Researcher: A leucine in a glycine-leucine-arginine-proline loop marks the site on our target, a STAS/SEC14 domain-containing protein from Motiliproteus.

The target sequence is: MAVSLQFEQSNRVIIRVSGELQVDEFARVSDQLVARLDQVLPTEILILLEQFDGWEHSDGWEGQLFSDSFDQHVRRIAIVGDPRWQEQALLFTGQGLRPVEIEFFPTVDEYKARHWLSQGA

The starting antibody Fv, numbered sequentially along each chain, is: VH: QVQLVESGGGLVKPGGSLRLSCVSSGFTDRGGIDSWVRQAPGGGLEWVANINYNGTKKYYVDSVKGRFTSSRDNTKNSLFLQLNSLRAEDTGIYYCTRANYKSFNWGQGTLVTVSS VL: DVVLTQSPLSLPVILGQPASISCRSSQSYPPFLIKMPINWFQQRPGQSPRRLIYKASNRDSGVPERFSGSGSGTDFTLEISRVEAEDVGIYYCMQIGPHSLTFGQGTKVEIK

Predicted starting complex, target first:
């Protein structure tokens, strides 16, 4: 499975992505997360890009970006991965265009990403 | 409802300085990109600068790098643009904008005139 | 650096007739962002700009149905199905990038 969802603590979601991110995989993970919102109100999302190969070339991405429904609760999103993906990952997640704060960290700095997620709570 | 109000424009000689301010009100979201966009007389819109909500990420168009500095004071709902070493080509109306995925808002603009 | 090229730059129109404005990006977008960065703005004489279209094809709140947007990849179009007198002004396409905004040159729409 190229994309997995894990809940840590009462308020953090971990999304692991490996290889090429497919539209249907992203949609499935988004649906899983939405299905859990009534019980788990995450304020932090940690995205781990592990040997990431980018996004599927598909017309299916229209409307598949991060949903508004998370912006009511999510305070911060940290993205950890190879810096070659930084610009596209920030575009995909909507840095600066959403109320949630979004930051990118190189893979070696995962500990900084985790620390940053918990600050200002 | 939501509002952005610019001030601080005026007439200044080449090489001079001005400080522009933008006061926001009515916004309930804390995220977004705040930008300065200018328009020369009879000309088009030109992006000048971006600043994120906490002021830690700032970007400038190449023609103003080293001369213009953006900053903000969130306790006063204020965005600032310090204009130094002004040139005739910096003349125009300076707009403050706030963009997020829901909306894109503009202020009324403040006129900067750089003339000897 | 992305460049947005609008065509035409000056567009004389006849009341009640359709009008069309093109915007071409100098580079294609990533697979997930084919339509998302393109916005269209209207600036009436003496006023601040206002957004008409976002995500290439979505009308903003309060925008009349006669305005529509289309396109993907590098080529985008704003259409006015029937021009009204209040549509006089300058129209800009704009792209939101990771660090900047990019505007087209503008298209001046005037009634013949």
């Amino acid at each position: 499975m190229a994309v997995s969802l894990q809940f840590e603590q009462s308020n953090r979601v971990i999304i692991r992505v490996s290889g090429e991110l497919q539209v249907d995989e992203f949609a499935r993970v988004s649906d899983q997360l939405v299905a859990r919102l009534d019980q788990v109100l995450p304020t932090e999302i940690l995205i781990l890009l592990e040997q990431f190969d980018g996004w599927e070339h598909s017309d299916g991405w229209e409307g598949q970006l991060f949903s508004d429904s998370f912006d009511q609760h999510v305070r911060r999103i940290a993205i950890v991965g190879d810096p070659r993906w930084q610009e596209q990952a920030l575009l995909f997640t909507g840095q600066g265009l959403r109320p949630v704060e979004i930051e990118f960290f190189p893979t070696v700095d995962e500990y900084k990403a985790r620390h940053w997620l918990s600050q200002g709570a | 409802q939501v509002q952005l109000v610019e001030s601080g424009g005026g007439l200044v000689k080449p090489g001079g300085s001005l400080r522009l301010s933008c006061v926001s009100s009515g916004f309930t979201d804390r995220g977004g990109i705040d930008s300065w966009v200018r328009q020369a007389p009879g000309g088009g819109l030109e992006w000048v600068a971006n600043i994120n909500y906490n002021g830690t990420k700032k970007y400038y168009v190449d023609s103003v790098k080293g001369r213009f500095t953006s900053s903000r004071d969130n306790t006063k709902n204020s965005l600032f643009l310090q204009l130094n070493s002004l040139r005739a080509e910096d003349t125009g109306i300076y707009y403050c904008t706030r963009a997020n995925y829901k909306s894109f808002n503009w202020g009324q603009g403040t006129l900067v005139t750089v003339s000897s | 650096d992305v460049v947005l090229t609008q065509s035409p730059l000056s567009l004389p129109v006849i009341l009640g007739q359709p009008a069309s404005i093109s915007c071409r990006s100098s580079q294609s977008y990533p697979p997930f962002l084919i339509k998302m960065p393109i916005n269209w703005f209207q600036q009436r004489p003496g006023q601040s700009p206002r957004r008409l279209i976002y995500k290439a094809s979505n009308r903003d709140s309060g925008v009349p149905e006669r305005f529509s947007g289309s396109g993907s990849g590098t080529d985008f179009t704003l259409e006015i199905s029937r021009v009204e007198a209040e549509d006089v002004g300058i129209y800009y396409c704009m792209q939101i990038g990771p660090h900047s905004l990019t505007f087209g040159q503008g298209t001046k729409v005037e009634i013949k």

Modeller: Every structure and outcome here is a computed prediction, untested by experiment. VH meets that loop, around target Leu97, and the neighbouring strand. VL meets helical Glu87, Gln88, Leu91 and Phe92, plus loop residues including Trp55 and Trp61.

Researcher: The first step is VL Pro98Met, in CDR-L3, where proline rests against target Glu87 and Leu91. What happens?

Modeller: It is predicted to be harmless but brings no gain, so the parent sequence stays. Methionine keeps Glu87 and trades Leu91 for Leu90, apparently an even exchange, while VH Tyr101 loses its packing with target Leu97.

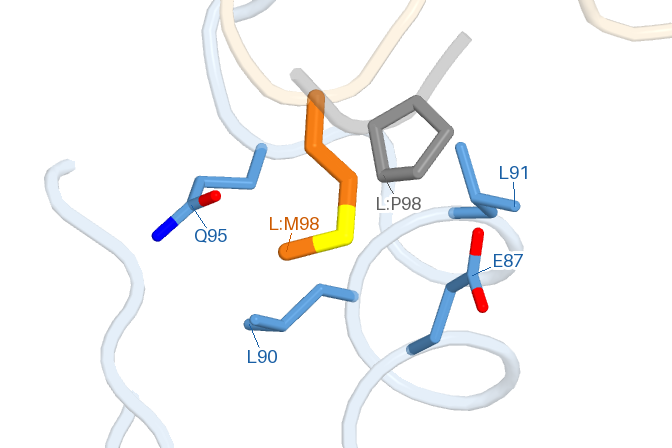
VL Pro98Met near target Glu87, Leu90, Leu91 and Gln95, with the old side chain gray, the new one orange and target residues blue. In every panel, a dashed line is a polar contact in that particular model; the text follows the consensus of the predictions, so the two can differ.

Researcher: And VL Leu33Lys? That CDR-L1 leucine lies against target Leu91.

Modeller: It is inferior by the score, and the binder cannot be placed reliably. A charge probably suits this hydrophobic contact poorly.

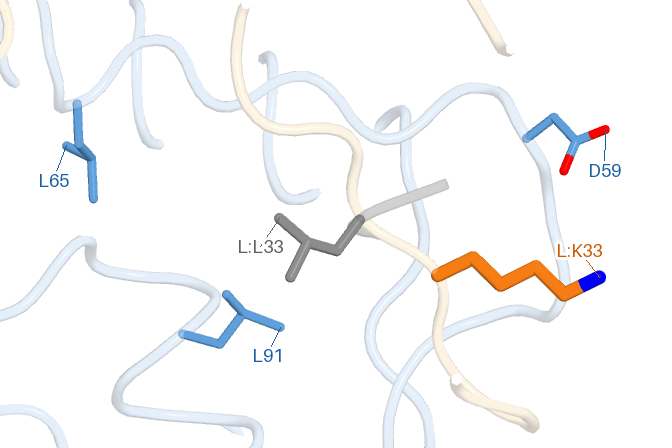
VL Lеu33Lys with target Asp59, Leu65 and Leu91.

Researcher: Take VH Arg30Gly/Gly32Glu/Tyr101Glu. In CDR-H1, Arg30 grazes target Pro99, and Gly32 grazes Gly96, Leu97 and Arg98. Tyr101, in CDR-H3, lies against target Leu97 and Arg98 and makes a backbone hydrogen bond with Leu97.

Modeller: The set is predicted to be very harmful, leaving no dependable pose. A side chain at VH 32 might crowd the target loop, but the three effects cannot be separated.

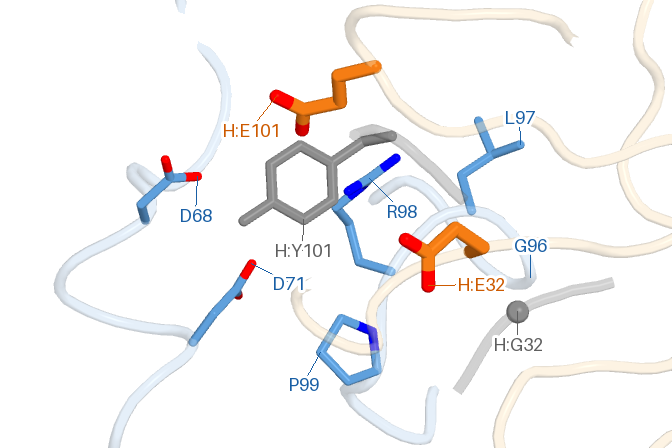
VH Tyr101Glu and Gly32Glu with target Asp68, Asp71 and the Gly96 to Pro99 loop.

Researcher: What about VL Ile34Arg, where isoleucine has no consistent target contact?

Modeller: The score makes it inferior. Arginine forms a salt bridge with target Asp59, and VL Pro31 gains target Trp55. Those contacts do not explain the decline.

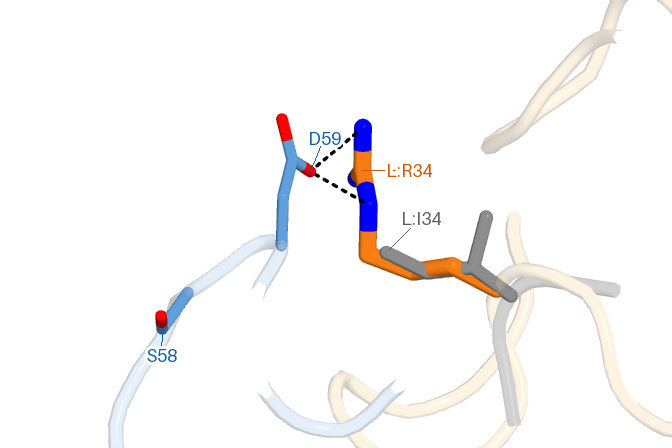
VL Ile34Arg beside target Ser58 and Asp59.

Researcher: Now VH Arg30Leu/Asn54Leu with VL Phe32Asn. Arg30 brushes target Pro99, Asn54 in CDR-H2 hydrogen-bonds to target Glu101, and Phe32 nestles against target Trp55, Trp61 and Phe92.

Modeller: Together they are predicted to be harmful, and the placement becomes uncertain. Leucine cannot make that side-chain hydrogen bond, and asparagine is a poor partner for aromatic rings, so either could contribute.

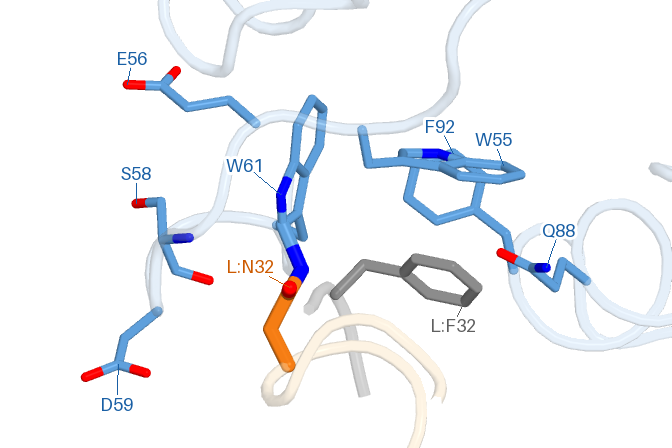
VL Phe32Asn among target residues including Trp55, Trp61 and Phe92.

Researcher: How does VL Phe32Leu fare, replacing the same ring against those three aromatics?

Modeller: It is inferior to the parent sequence by the score. Leucine contacts target Gln88 instead of the aromatic cluster. Hydrophobicity alone seems insufficient, and the ring's size and flat face probably matter.

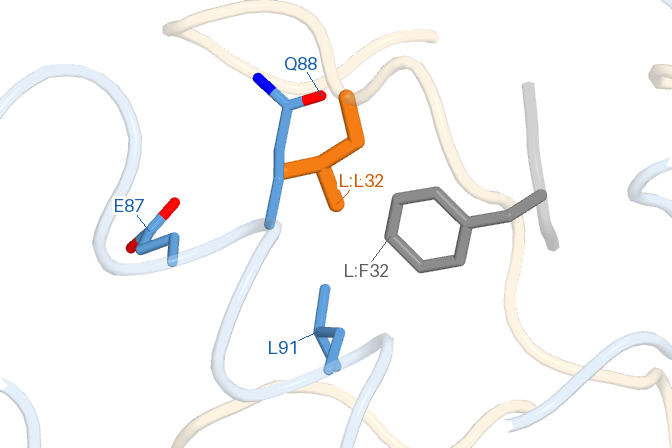
VL Phe32Leu with target Glu87, Gln88 and Leu91, the old binder overlaid on the new pose.

Researcher: Consider VH Asp29Glu/Gly32Met with VL Pro30Phe. Asp29 skims target Pro99, Gly32 skims Gly96 through Arg98, and Pro30 sits against target Gln88.

Modeller: By the score this is far inferior, with no trustworthy pose. Again VH Gly32 acquires a side chain, which makes crowding plausible but unproven.

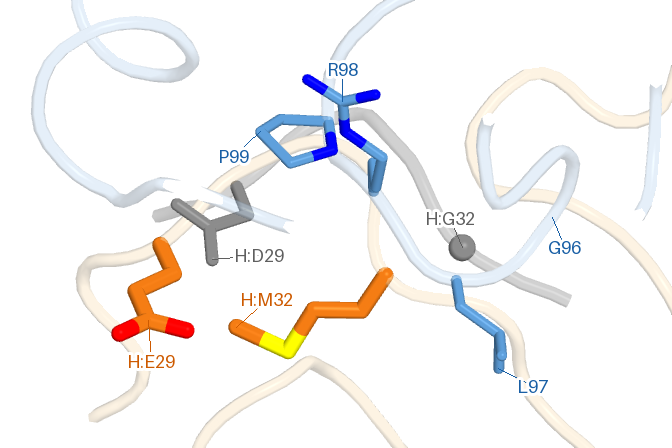
VH Gly32Met and Asp29Glu beside target Gly96, Leu97, Arg98 and Pro99.

Researcher: And VL Pro30Phe alone, at that Gln88 contact?

Modeller: It scores level with the parent sequence, which is retained. Phenylalanine reaches target Leu91. VL Pro31 gains target Gln88 and a backbone hydrogen bond to His57, and VH Ile33 gains target Leu97. However, VL Phe32 loses target Trp61 and VL Ile96 loses Leu97, so the changes may cancel. This implicates the VH replacements in the previous step, alone or in combination.

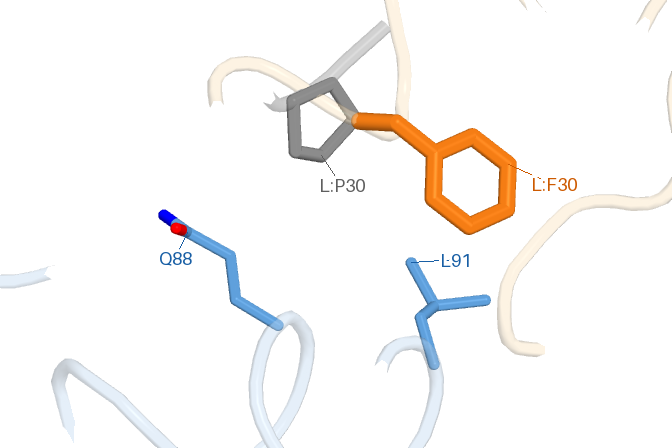
VL Pro30Phe near target Gln88 and Leu91.

Researcher: What of VL Gly97Lys, in CDR-L3? Glycine only brushes target Leu91.

Modeller: It is predicted to be helpful and joins the parent sequence. Lysine forms a salt bridge with target Glu87, a likely reason for the gain. VH Ile33 also picks up target Leu97, and VL Pro98 exchanges target Leu91 for Gln95.

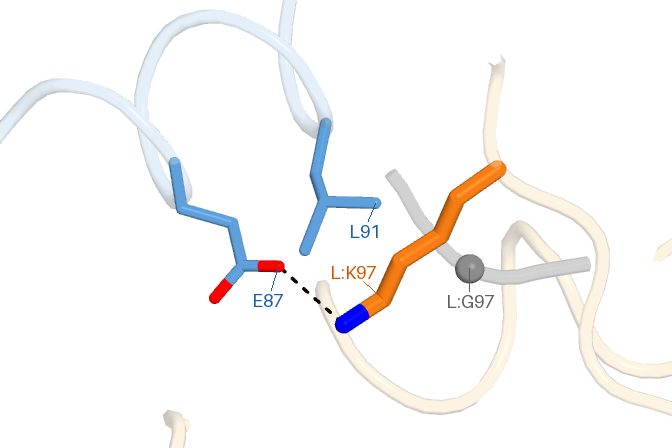
VL Gly97Lys with target Glu87 and Leu91.

Researcher: On that background comes VL Ile96Leu, where isoleucine touches target Leu97.

Modeller: The score is essentially unchanged, so isoleucine stays. Leucine keeps the contact, as might be expected from its similar size and hydrophobicity.

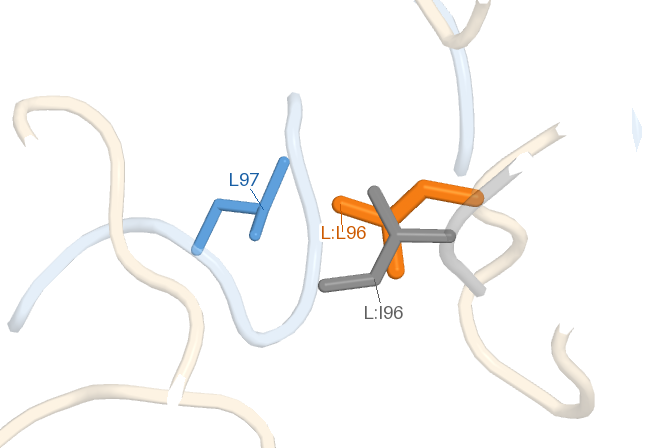
VL Ile96Leu next to target Leu97.

Researcher: Then VL Tyr29Phe/Pro30Ala/His99Thr. In the current parent sequence, Tyr29 hydrogen-bonds to target Glu87 and lies against Glu87, Gln88 and Leu91. Pro30 grazes Gln88, and His99 makes no lasting contact.

Modeller: The prediction is that they are very harmful. Phe29 and Thr99 make no consistent contact, while Ala30 meets target Gln88. VL Pro31 gains target His57 and VL Phe32 gains Gln88 and Leu91, but VL Leu33 loses Gln88 and Phe92, and VL Ile96 loses Leu97. Removing the tyrosine hydroxyl may unseat CDR-L1, though this step does not isolate it.

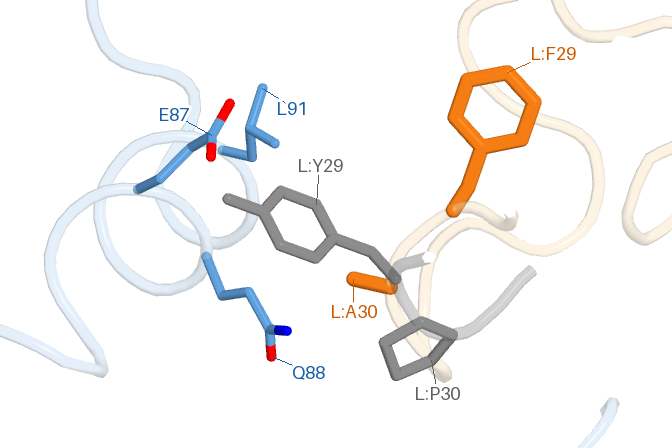
VL Tyr29Phe and Pro30Ala with target Glu87, Gln88 and Leu91.

Researcher: What about VH Tyr101Lys with VL Tyr29Asn/Leu33Phe? Tyr101 contacts target Gly94, Leu97 and Arg98 and keeps its backbone bond. Tyr29 holds target Glu87, Gln88 and Leu91, and Leu33 now touches target Trp55, Gln88, Leu91 and Phe92.

Modeller: The combination is far inferior by the score, and no pose is credible. Three well-connected side chains change together, so none can be blamed individually.

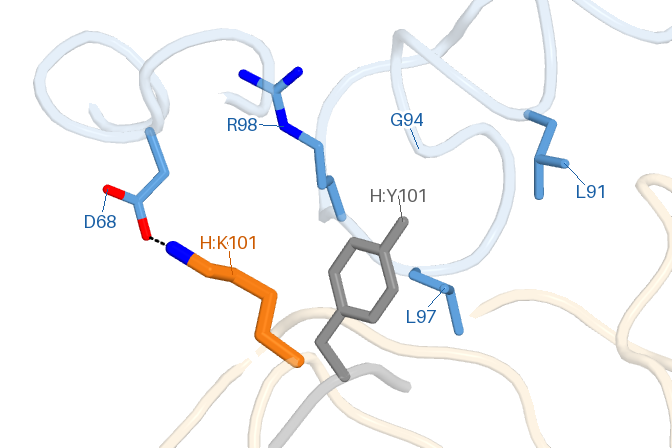
VH Tyr101Lys with target Asp68, Leu91, Gly94, Leu97 and Arg98.

Researcher: And VL Leu33Arg, amid those same four target residues?

Modeller: It is predicted to be very harmful, with the binder's position unresolved. As with lysine, the likely cost is putting a charge into largely nonpolar surroundings.

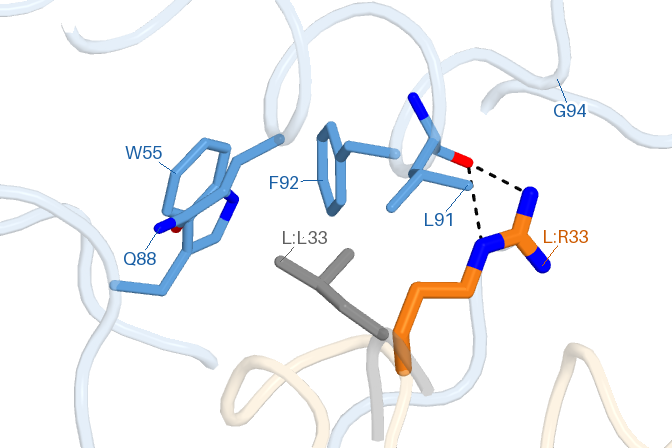
VL Leu33Arg with target Trp55, Gln88, Leu91, Phe92 and Gly94.

Researcher: Take VH Asn100Thr/Tyr101Glu with VL Pro37Leu. Asn100 rests on target Leu97, Tyr101 has its contacts with Gly94, Leu97 and Arg98, and Pro37 just reaches target Leu91.

Modeller: This is superior by the score and becomes the parent sequence. VL Leu37 settles against target Leu91, and VL Pro98 regains Glu87 and Leu91. VH Thr100 only grazes target Leu97. VH Glu101 keeps the backbone bond and Arg98 contact, although it approaches the like charges of target Asp68 and Asp71. VL Lys97 loses its salt bridge, VL Tyr29 loses packing with Glu87, and VL Ile96 loses Leu97. Better burial of Leu91 might outweigh these costs, but no replacement earns individual credit. Tyr101Glu also appeared in the third step, so it is evidently tolerated in some company.

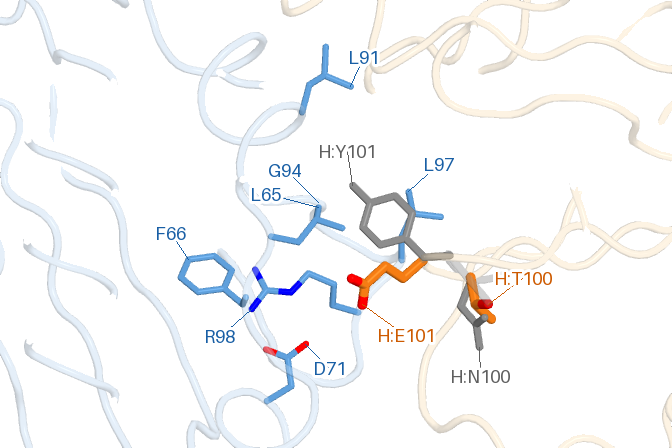
VH Tyr101Glu and Asn100Thr with target residues including Asp71, Leu91, Leu97 and Arg98.

Researcher: Which design is best overall?

Modeller: That one, carrying VH Asn100Thr/Tyr101Glu and VL Pro37Leu/Gly97Lys. It is far superior to the start by the score, with a confidently predicted interface.

Its sequence is: VH: QVQLVESGGGLVKPGGSLRLSCVSSGFTDRGGIDSWVRQAPGGGLEWVANINYNGTKKYYVDSVKGRFTSSRDNTKNSLFLQLNSLRAEDTGIYYCTRATEKSFNWGQGTLVTVSS VL: DVVLTQSPLSLPVILGQPASISCRSSQSYPPFLIKMLINWFQQRPGQSPRRLIYKASNRDSGVPERFSGSGSGTDFTLEISRVEAEDVGIYYCMQIKPHSLTFGQGTKVEIK

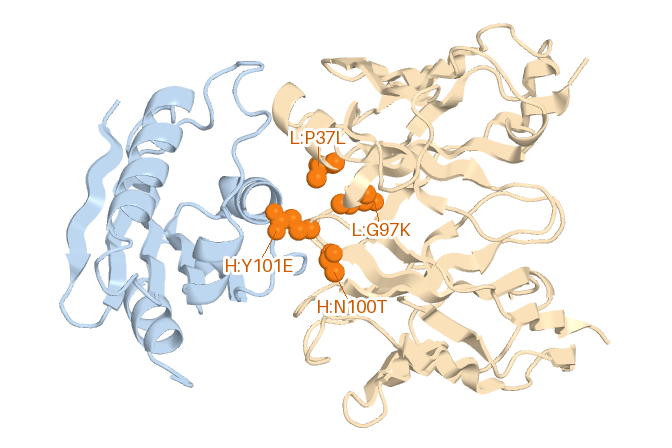
The final complex, with target pale blue, binder pale orange and side chains differing from the start as orange spheres.

Researcher: So what does this target want from a binder?

Modeller: The predictions favor an aromatic ring at VL 32 against target Trp55, Trp61 and Phe92, and leucine at VL 33 against Leu91 and Phe92. VL Met36, Leu37 and Pro98 extend that hydrophobic cover. VL Tyr29 offers target Glu87 a hydroxyl, while VL Lys35 and VH Lys57 pair with target Glu62 and Glu103. Lysine is favored over glycine at VL 97, though its salt bridge does not persist.

Target Gly96 and Leu97 take backbone hydrogen bonds from VH Gly32 and Glu101, with VH Ile33 alongside. Keeping that glycine looks prudent, although it is never replaced alone. The predictions argue against positive charge at VL 33, a smaller side chain at VL 32 and arginine at VL 34, where a new salt bridge is not enough.